The target is small ribosomal subunit protein bS6: MRPYELMYIVRPDIEEEKLTQVIEKFSNLIVKEGGEVTKTDKWGKRKLAYVINDKWSEGFYTLVHFNGQPEVVNELDRVMKLTEDVVRHMITRIEE

The starting antibody Fv, numbered sequentially along each chain, is: VH: QVQLVQSGAEVKKPGASVKVSCKAFGYTNLLYFIHWVRQAPGQGLEWVGWILMFTGDTNYAQKFQGRVTMTRDTSISTAYMELSRLRSDDTAVYYCARQRLSLKRLSIWGQGTMVTVSS VL: DIQMTQSPSSVSASVGDRVTIACRASESISNELNWYQQRPGKAPQLLIYAASNLRSGVPSRFSGSGSGTDFTLTINSLQPEDFATYYCQQTYTFTSTFGGGTKLEIK

A model of the two together, with the target as the first chain:
Amino acid sequence: MRPYELMYIVRPDIEEEKLTQVIEKFSNLIVKEGGEVTKTDKWGKRKLAYVINDKWSEGFYTLVHFNGQPEVVNELDRVMKLTEDVVRHMITRIEE
Amino acid sequence: QVQLVQSGAEVKKPGASVKVSCKAFGYTNLLYFIHWVRQAPGQGLEWVGWILMFTGDTNYAQKFQGRVTMTRDTSISTAYMELSRLRSDDTAVYYCARQRLSLKRLSIWGQGTMVTVSS
Amino acid sequence: DIQMTQSPSSVSASVGDRVTIACRASESISNELNWYQQRPGKAPQLLIYAASNLRSGVPSRFSGSGSGTDFTLTINSLQPEDFATYYCQQTYTFTSTFGGGTKLEIK
Repeated sequence: MRPYELMYIVRPDIEEEKLTQVIEKFSNLIVKEGGEVTKTDKWGKRKLAYVINDKWSEGFYTLVHFNGQPEVVNELDRVMKLTEDVVRHMITRIEE
Repeated sequence: QVQLVQSGAEVKKPGASVKVSCKAFGYTNLLYFIHWVRQAPGQGLEWVGWILMFTGDTNYAQKFQGRVTMTRDTSISTAYMELSRLRSDDTAVYYCARQRLSLKRLSIWGQGTMVTVSS
Repeated sequence: DIQMTQSPSSVSASVGDRVTIACRASESISNELNWYQQRPGKAPQLLIYAASNLRSGVPSRFSGSGSGTDFTLTINSLQPEDFATYYCQQTYTFTSTFGGGTKLEIK
């Protein structure tokens, strides 16, 4: 298993309860695929330098540290692309 | 290997602006901050701010609010710092430094860019 | 913003000496404190992170300690290459701040 970091941005007009559900959804997905979430860091609402999807100049930032195999990363990336509330995401391997 | 290479020295008059660049080599993901830190001759390090390469979000030291603008071009892995309404006490070496999002430390530094403001 | 106060501002010492440099935060920053070394004419280099973790390749004569508001950098048995300026940095908030620096000079 290798360490990864994920940052994703959720649309700014989401309800607080639904934001919590989105965050839990991805934490649960990582575990389901055999990974381990080591930290979830909620940054709150912050600006974006570029308007995303012609709608959004801000969003809710969430940073997730997790351990997993490449299969976790591939499935997480796939599901995030299909989740309309997620307006942007990136996953990278933590390398020393 | 990751390197940060900064643009060359600048000489400016008071009231002008300067734009310093910082190009990242050997690392193409965007999950990092570029911090800008300056050092006047014979003085200590002074934090100017950071930019998150992934989103362009910025955070500036209060002293520089309204005079500094940090931008980036992700297609060439380059961050920029522009400081306007220059005065003589802005004379300093300006460093960029990289922080991985999950690793709270400035592990890689650029070579520095001397900015001289004189009449 | 969190204020970082370093002391002393300078120290004179000889090769082989033990030197301790202090850094104090205006409010608790847990262990989120880094130390940097800067040799004349060079960019700063990371020395210690998270109060006490040596960066890979840093000699074991360097050590860091502390938490909360009070932190120290200790150099045991100074070597000629250790004569430099040392800076602390808090990373607890998004608005990072540096200490004023401690210049370590040869006696």

All structures and binding outcomes here are computational predictions, and none has been measured.

The first trial makes the heavy-chain change D57Q, in CDR-H2, and ranks far worse than the starting design. Asp57 lies against the target's Arg46 and Tyr61 and forms a salt bridge with the arginine. Glutamine still reaches Arg46 but has neither the salt bridge nor the contact with Tyr61. The longer polar side chain seems to fit poorly, though this trial alone cannot say which loss matters.

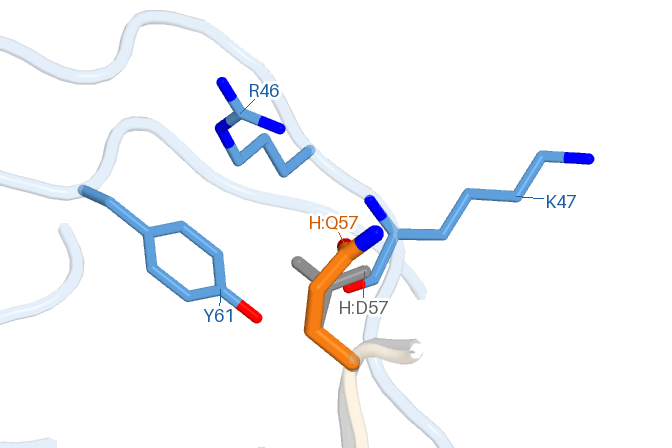
Heavy-chain D57Q, with the old side chain in gray, the new one in orange, and the target's Arg46, Lys47 and Tyr61 in blue. The close-ups each come from a single predicted structure, whose polar contacts are dashed; the discussion ignores those that don't recur across predictions.

Heavy-chain L31Y, in CDR-H1, also ranks far worse. Leu31 rests on Glu5, Met90 and Thr92 in the target's strands, whereas the tyrosine variant cannot be placed on the target with confidence. A long, rigid ring may need more room than this surface allows.

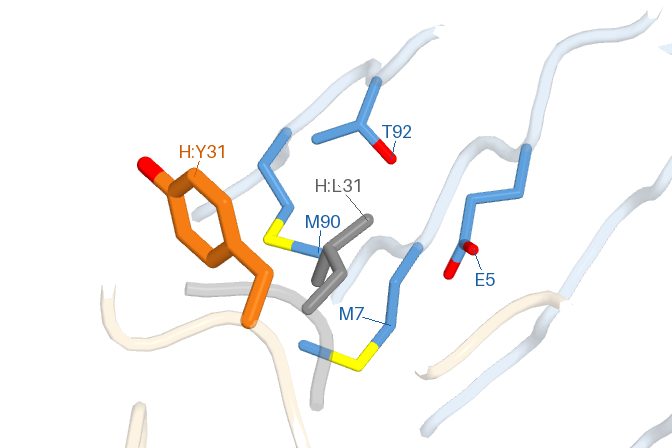
Heavy-chain L31Y beside the target's Glu5, Met7, Met90 and Thr92.

With heavy-chain L103W, in CDR-H3, the ranking is about the same, so the starting design stays. Leu103 only grazes the target's Ile94 and Glu96, while tryptophan lies against Ile94, Glu95 and Glu96. These residues form the end of the target chain, which may be too exposed or mobile to reward the extra contact.

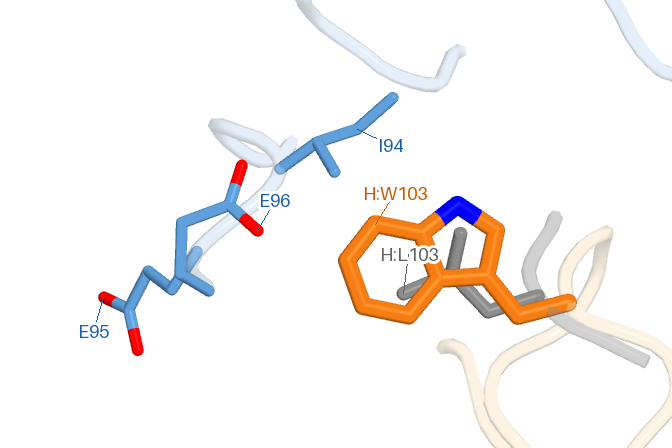
Heavy-chain L103W with the target's Ile94, Glu95 and Glu96.

Heavy-chain F54K, in CDR-H2, ranks far worse. Phe54 sits among the target's Met7, Arg88, His89 and Met90, and its backbone makes a hydrogen bond to Arg88. With lysine, no reliable arrangement of the complex emerges. The change probably strips aromatic cover from the methionines while bringing a positive charge close to the arginine.

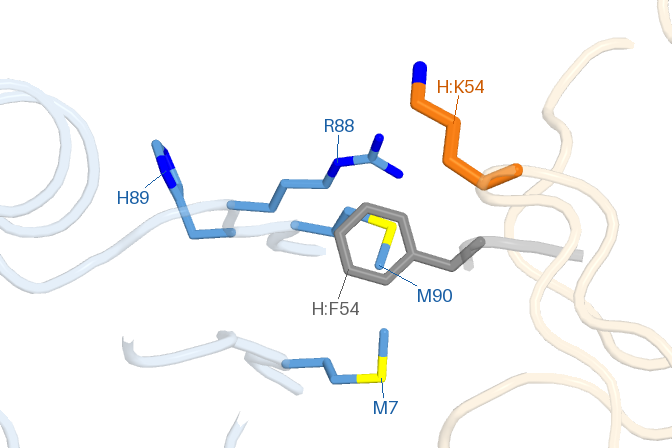
Heavy-chain F54K among the target's Met7, Arg88, His89 and Met90.

The next trial, heavy-chain R100F in CDR-H3, ranks worse. Arg100 forms a salt bridge with the target's Glu5 and a hydrogen bond to the backbone of its Arg93; phenylalanine instead leans on the target's Glu5, Ile94 and Glu95. Elsewhere, heavy-chain Leu31 gains the target's Leu6 and Met7, and the backbone of heavy-chain Leu101 hydrogen-bonds to Glu5, but light-chain Phe94 leaves the target's Arg46. A large ring pressed against acidic residues may be unfavorable, although such mixed shifts give no clear cause.

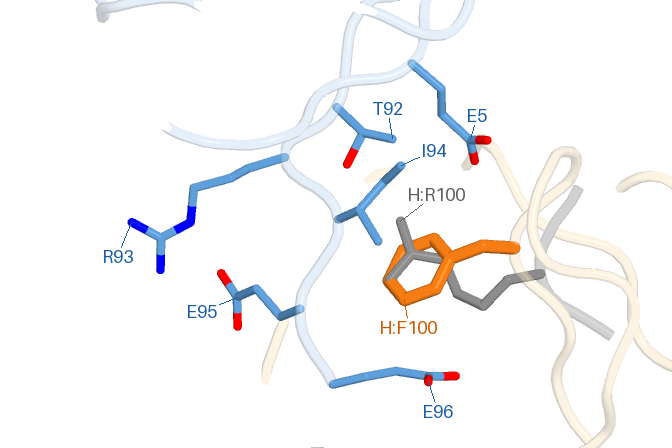
Heavy-chain R100F with the target's Glu5 and the stretch from Thr92 to Glu96.

Heavy-chain D57E ranks far worse. Glutamate keeps the salt bridge with the target's Arg46 but, like glutamine, loses its Tyr61. Heavy-chain Arg98 gains a salt bridge with the target's Glu96, while heavy-chain Ser102 loses its backbone hydrogen bond to the target's Glu5. Preserving the charge is evidently not enough, and the shared loss suggests that the fit against Tyr61 matters more.

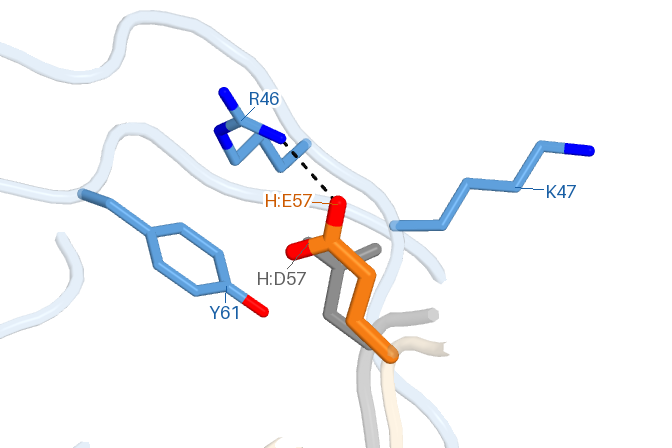
Heavy-chain D57E near the target's Arg46, Lys47 and Tyr61.

Back in CDR-H1, heavy-chain L31R ranks far worse. Leucine's contacts with the target's Glu5, Met90 and Thr92 give way to a complex too uncertain to interpret. Arginine could in principle pair with Glu5, but this result and the tyrosine trial both suggest a site suited to a compact, nonpolar side chain.

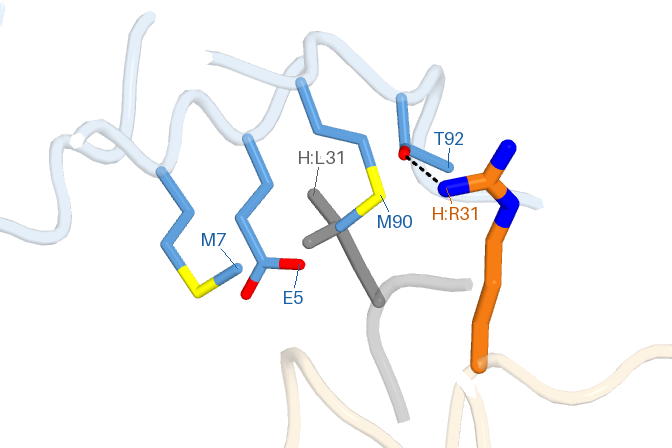
Heavy-chain L31R beside the target's Glu5, Met7, Met90 and Thr92.

Heavy-chain N29S, in the same loop, ranks better and is carried forward as the best design so far. Asn29 simply touches the target's Thr92, whereas serine keeps that contact and adds a hydrogen bond to it. Heavy-chain Leu31 loses its own contact with Thr92. The shorter side chain probably puts its hydroxyl at a good distance from the threonine, which would outweigh that loss.

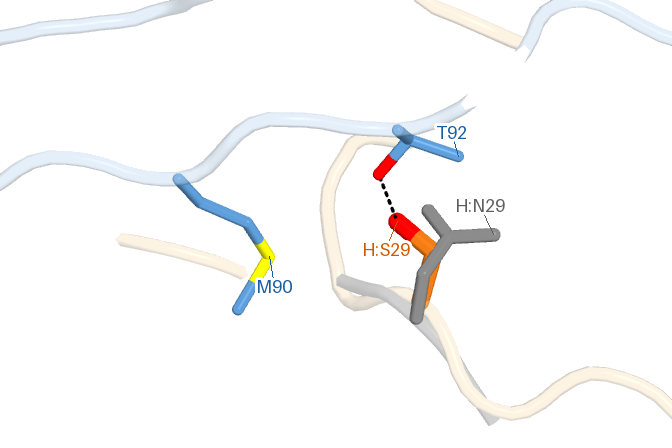
Heavy-chain N29S with the target's Met90 and Thr92.

On this new background, heavy-chain F54W ranks worse. Tryptophan keeps phenylalanine's neighbors on the target, Met7, Arg88, His89 and Met90, and also reaches Ile9. However, the backbone hydrogen bond to Arg88 disappears, and heavy-chain Leu30 comes away from Met90, even as heavy-chain Trp50 meets the target's Arg46. The larger ring seems to fit only by disturbing its surroundings.

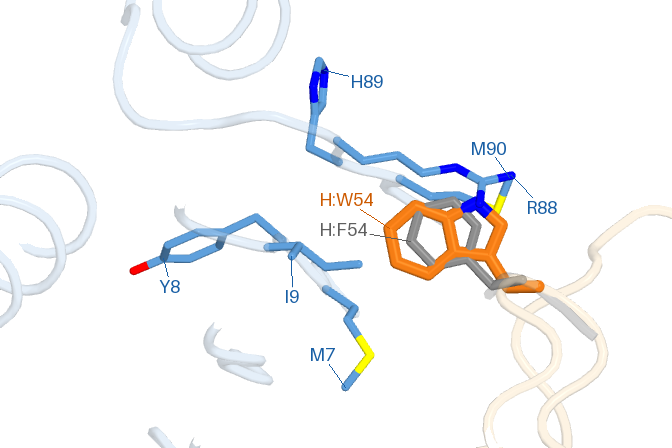
Heavy-chain F54W among the target's Met7, Ile9, Arg88, His89 and Met90.

Heavy-chain T55W, in CDR-H2, ranks far worse than the best design so far. Thr55 nestles against the target's Ile9, Leu48 and Tyr61, with a hydrogen bond to Tyr61 and a backbone-to-backbone hydrogen bond to the target's Ala49. The tryptophan variant has no dependable position on the target. Its bulk probably keeps the loop from coming close enough to make those bonds.

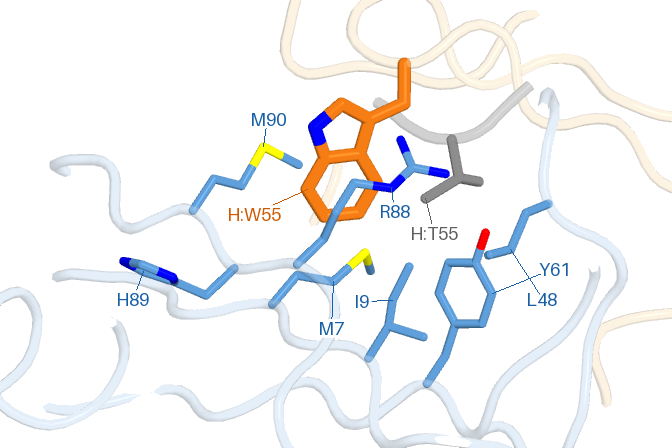
Heavy-chain T55W with target residues including Ile9, Leu48, Tyr61 and Arg88.

With heavy-chain S29L, the design ranks far worse. Leucine still touches the target's Thr92, but its side chain cannot make serine's hydrogen bond. Heavy-chain Leu31 gains contact with the target's Met7 and Thr92, without rescuing the result. Taken with the original asparagine, this points to a preference for a small side chain that can bond to the threonine.

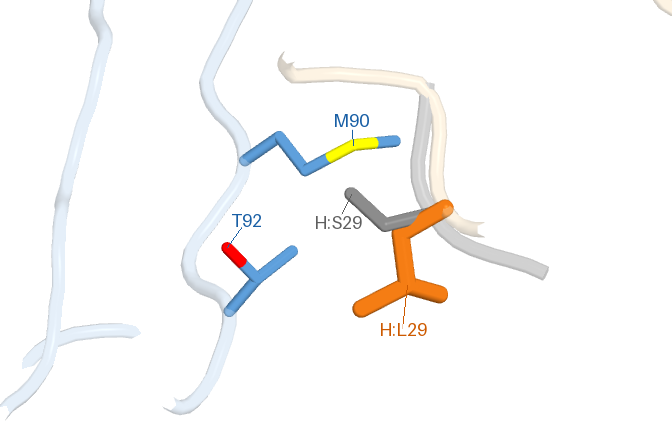
Heavy-chain S29L next to the target's Met90 and Thr92.

Heavy-chain L101D, in CDR-H3, ranks far worse. Leu101 occupies a hydrophobic patch formed by the target's Met7, Trp43 and Leu63, and with aspartate the prediction no longer settles on a trustworthy complex. The likely cost is removing water from a carboxylate at a patch that offers it no countercharge, on top of losing leucine's nonpolar surface.

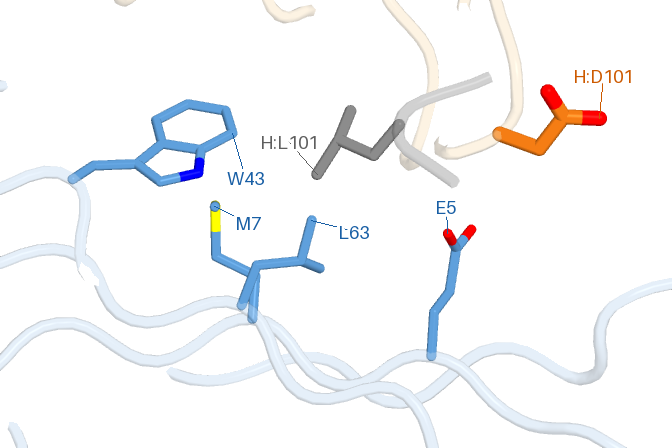
Heavy-chain L101D, laid onto the earlier design's pose, with the target's Glu5, Met7, Trp43 and Leu63.

Heavy-chain T55D likewise ranks far worse. Where threonine fits against the target's Ile9, Leu48 and Tyr61, the aspartate variant cannot be positioned reliably. Aspartate is close to threonine in size, so bulk alone is unlikely to explain this position. A charge among these largely nonpolar neighbors is probably unwelcome too.

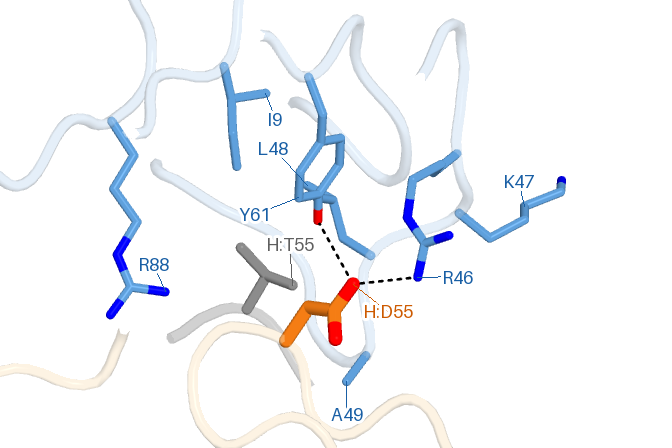
Heavy-chain T55D with target residues including Ile9, Leu48, Ala49 and Tyr61.

At the same position, heavy-chain T55F ranks far worse. Phenylalanine lacks the hydroxyl that threonine can offer the target's Tyr61, and again the modelled complex is too doubtful to yield contacts. Hydrophobicity alone does not appear to serve. Together, the variants suggest that this site needs a small, uncharged side chain, probably with a hydroxyl.

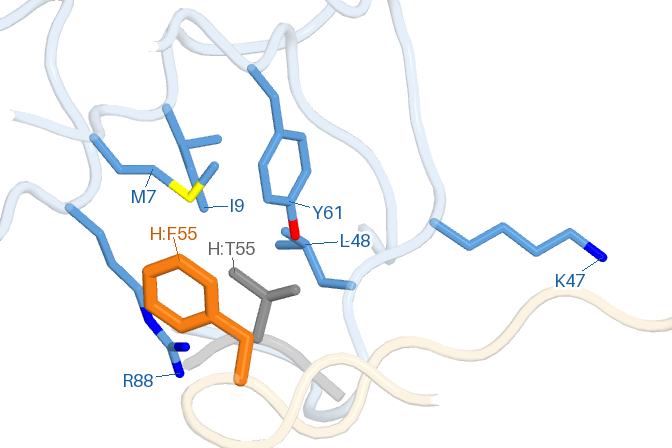
Heavy-chain T55F with target residues including Met7, Ile9, Leu48 and Tyr61.

Heavy-chain D57L ranks better and joins N29S in the best design so far. Leucine gives up aspartate's salt bridge with the target's Arg46, yet stays in contact with Arg46 and Tyr61 and also reaches the target's Trp43. It branches at the same carbon as aspartate, which may help it keep the Tyr61 contact that glutamine and glutamate lose. Nonpolar contact with these aromatic residues appears to be worth more than the charge pair.

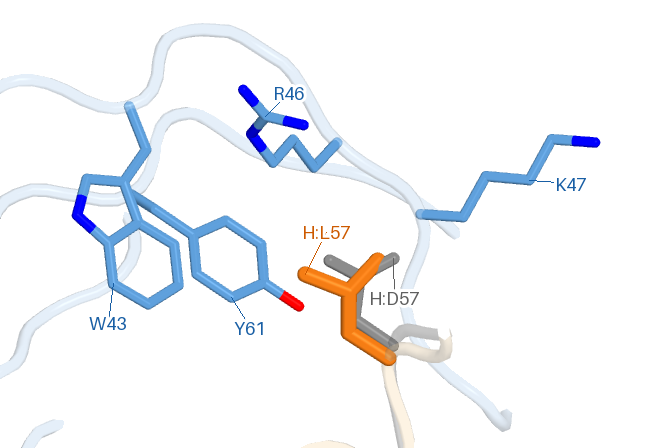
Heavy-chain D57L beside the target's Trp43, Arg46, Lys47 and Tyr61.

Added to that design, heavy-chain R100I ranks better and is kept. On this background Arg100 has a salt bridge with the target's Glu5, hydrogen bonds to the target backbone at Arg93 and Glu95, and contact with Ile94 and Glu95. Isoleucine only brushes the target's Glu5, Glu95 and Glu96. Heavy-chain Leu31 gains the target's Met7, while heavy-chain Thr55 loses the target's Ile9 and heavy-chain Ser102 loses a hydrogen bond to the target's His65. The contacts do not explain the improvement. Possibly isoleucine avoids the cost of holding a long arginine still, without crowding the acidic residues as phenylalanine might.

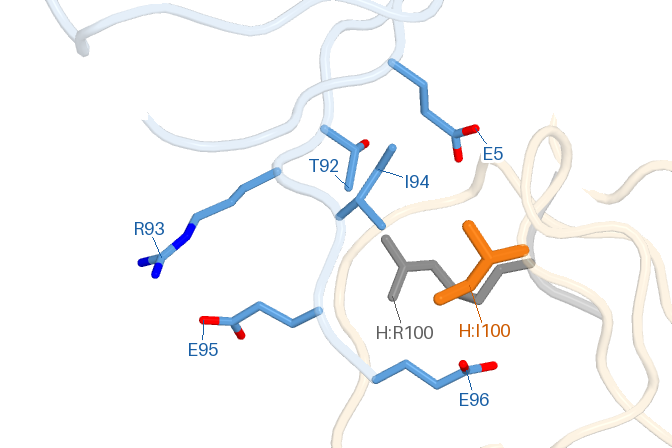
Heavy-chain R100I with the target's Glu5 and the stretch from Thr92 to Glu96.

The best design overall carries heavy-chain N29S+D57L+R100I, ranks far better than the start and has a confidently predicted interface. Its sequence is: VH: QVQLVQSGAEVKKPGASVKVSCKAFGYTSLLYFIHWVRQAPGQGLEWVGWILMFTGLTNYAQKFQGRVTMTRDTSISTAYMELSRLRSDDTAVYYCARQILSLKRLSIWGQGTMVTVSS VL: DIQMTQSPSSVSASVGDRVTIACRASESISNELNWYQQRPGKAPQLLIYAASNLRSGVPSRFSGSGSGTDFTLTINSLQPEDFATYYCQQTYTFTSTFGGGTKLEIK

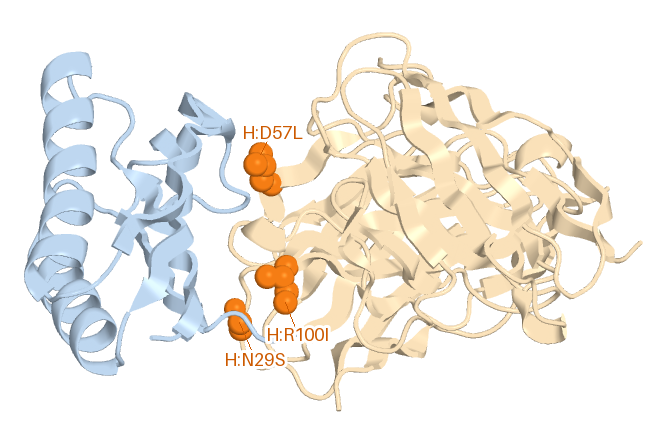
The whole final complex, with the target in pale blue, the binder in pale orange and the side chains of heavy-chain N29S+D57L+R100I as orange spheres.

Against bS6, the predictions favor closely fitted, mostly nonpolar side chains over the target's Met7, Trp43, Tyr61, Leu63 and Met90. The heavy chain supplies nearly all of them: Leu31 and Phe54 cover the methionines, Leu101 meets Met7 and Leu63, and Leu57 spans Trp43, Tyr61 and the target's Arg46. Light-chain Phe94 also touches Trp43 and Arg46, though no trial tests it. Small hydroxyl residues are favored where they can make hydrogen bonds, namely heavy-chain Ser29 at the target's Thr92 and heavy-chain Thr55 at its Tyr61.

The salt bridges from heavy-chain positions 57 and 100 appear dispensable, but the replacement matters: the predictions prefer leucine to longer polar residues at 57, and isoleucine to phenylalanine at 100. They argue against the charged residues tried at heavy-chain positions 31, 54, 55 and 101, and against extra bulk at 29, 31, 54 and 55. Added contact is not in itself a predicted gain, as tryptophan at heavy-chain position 103 shows along the target's acidic tail.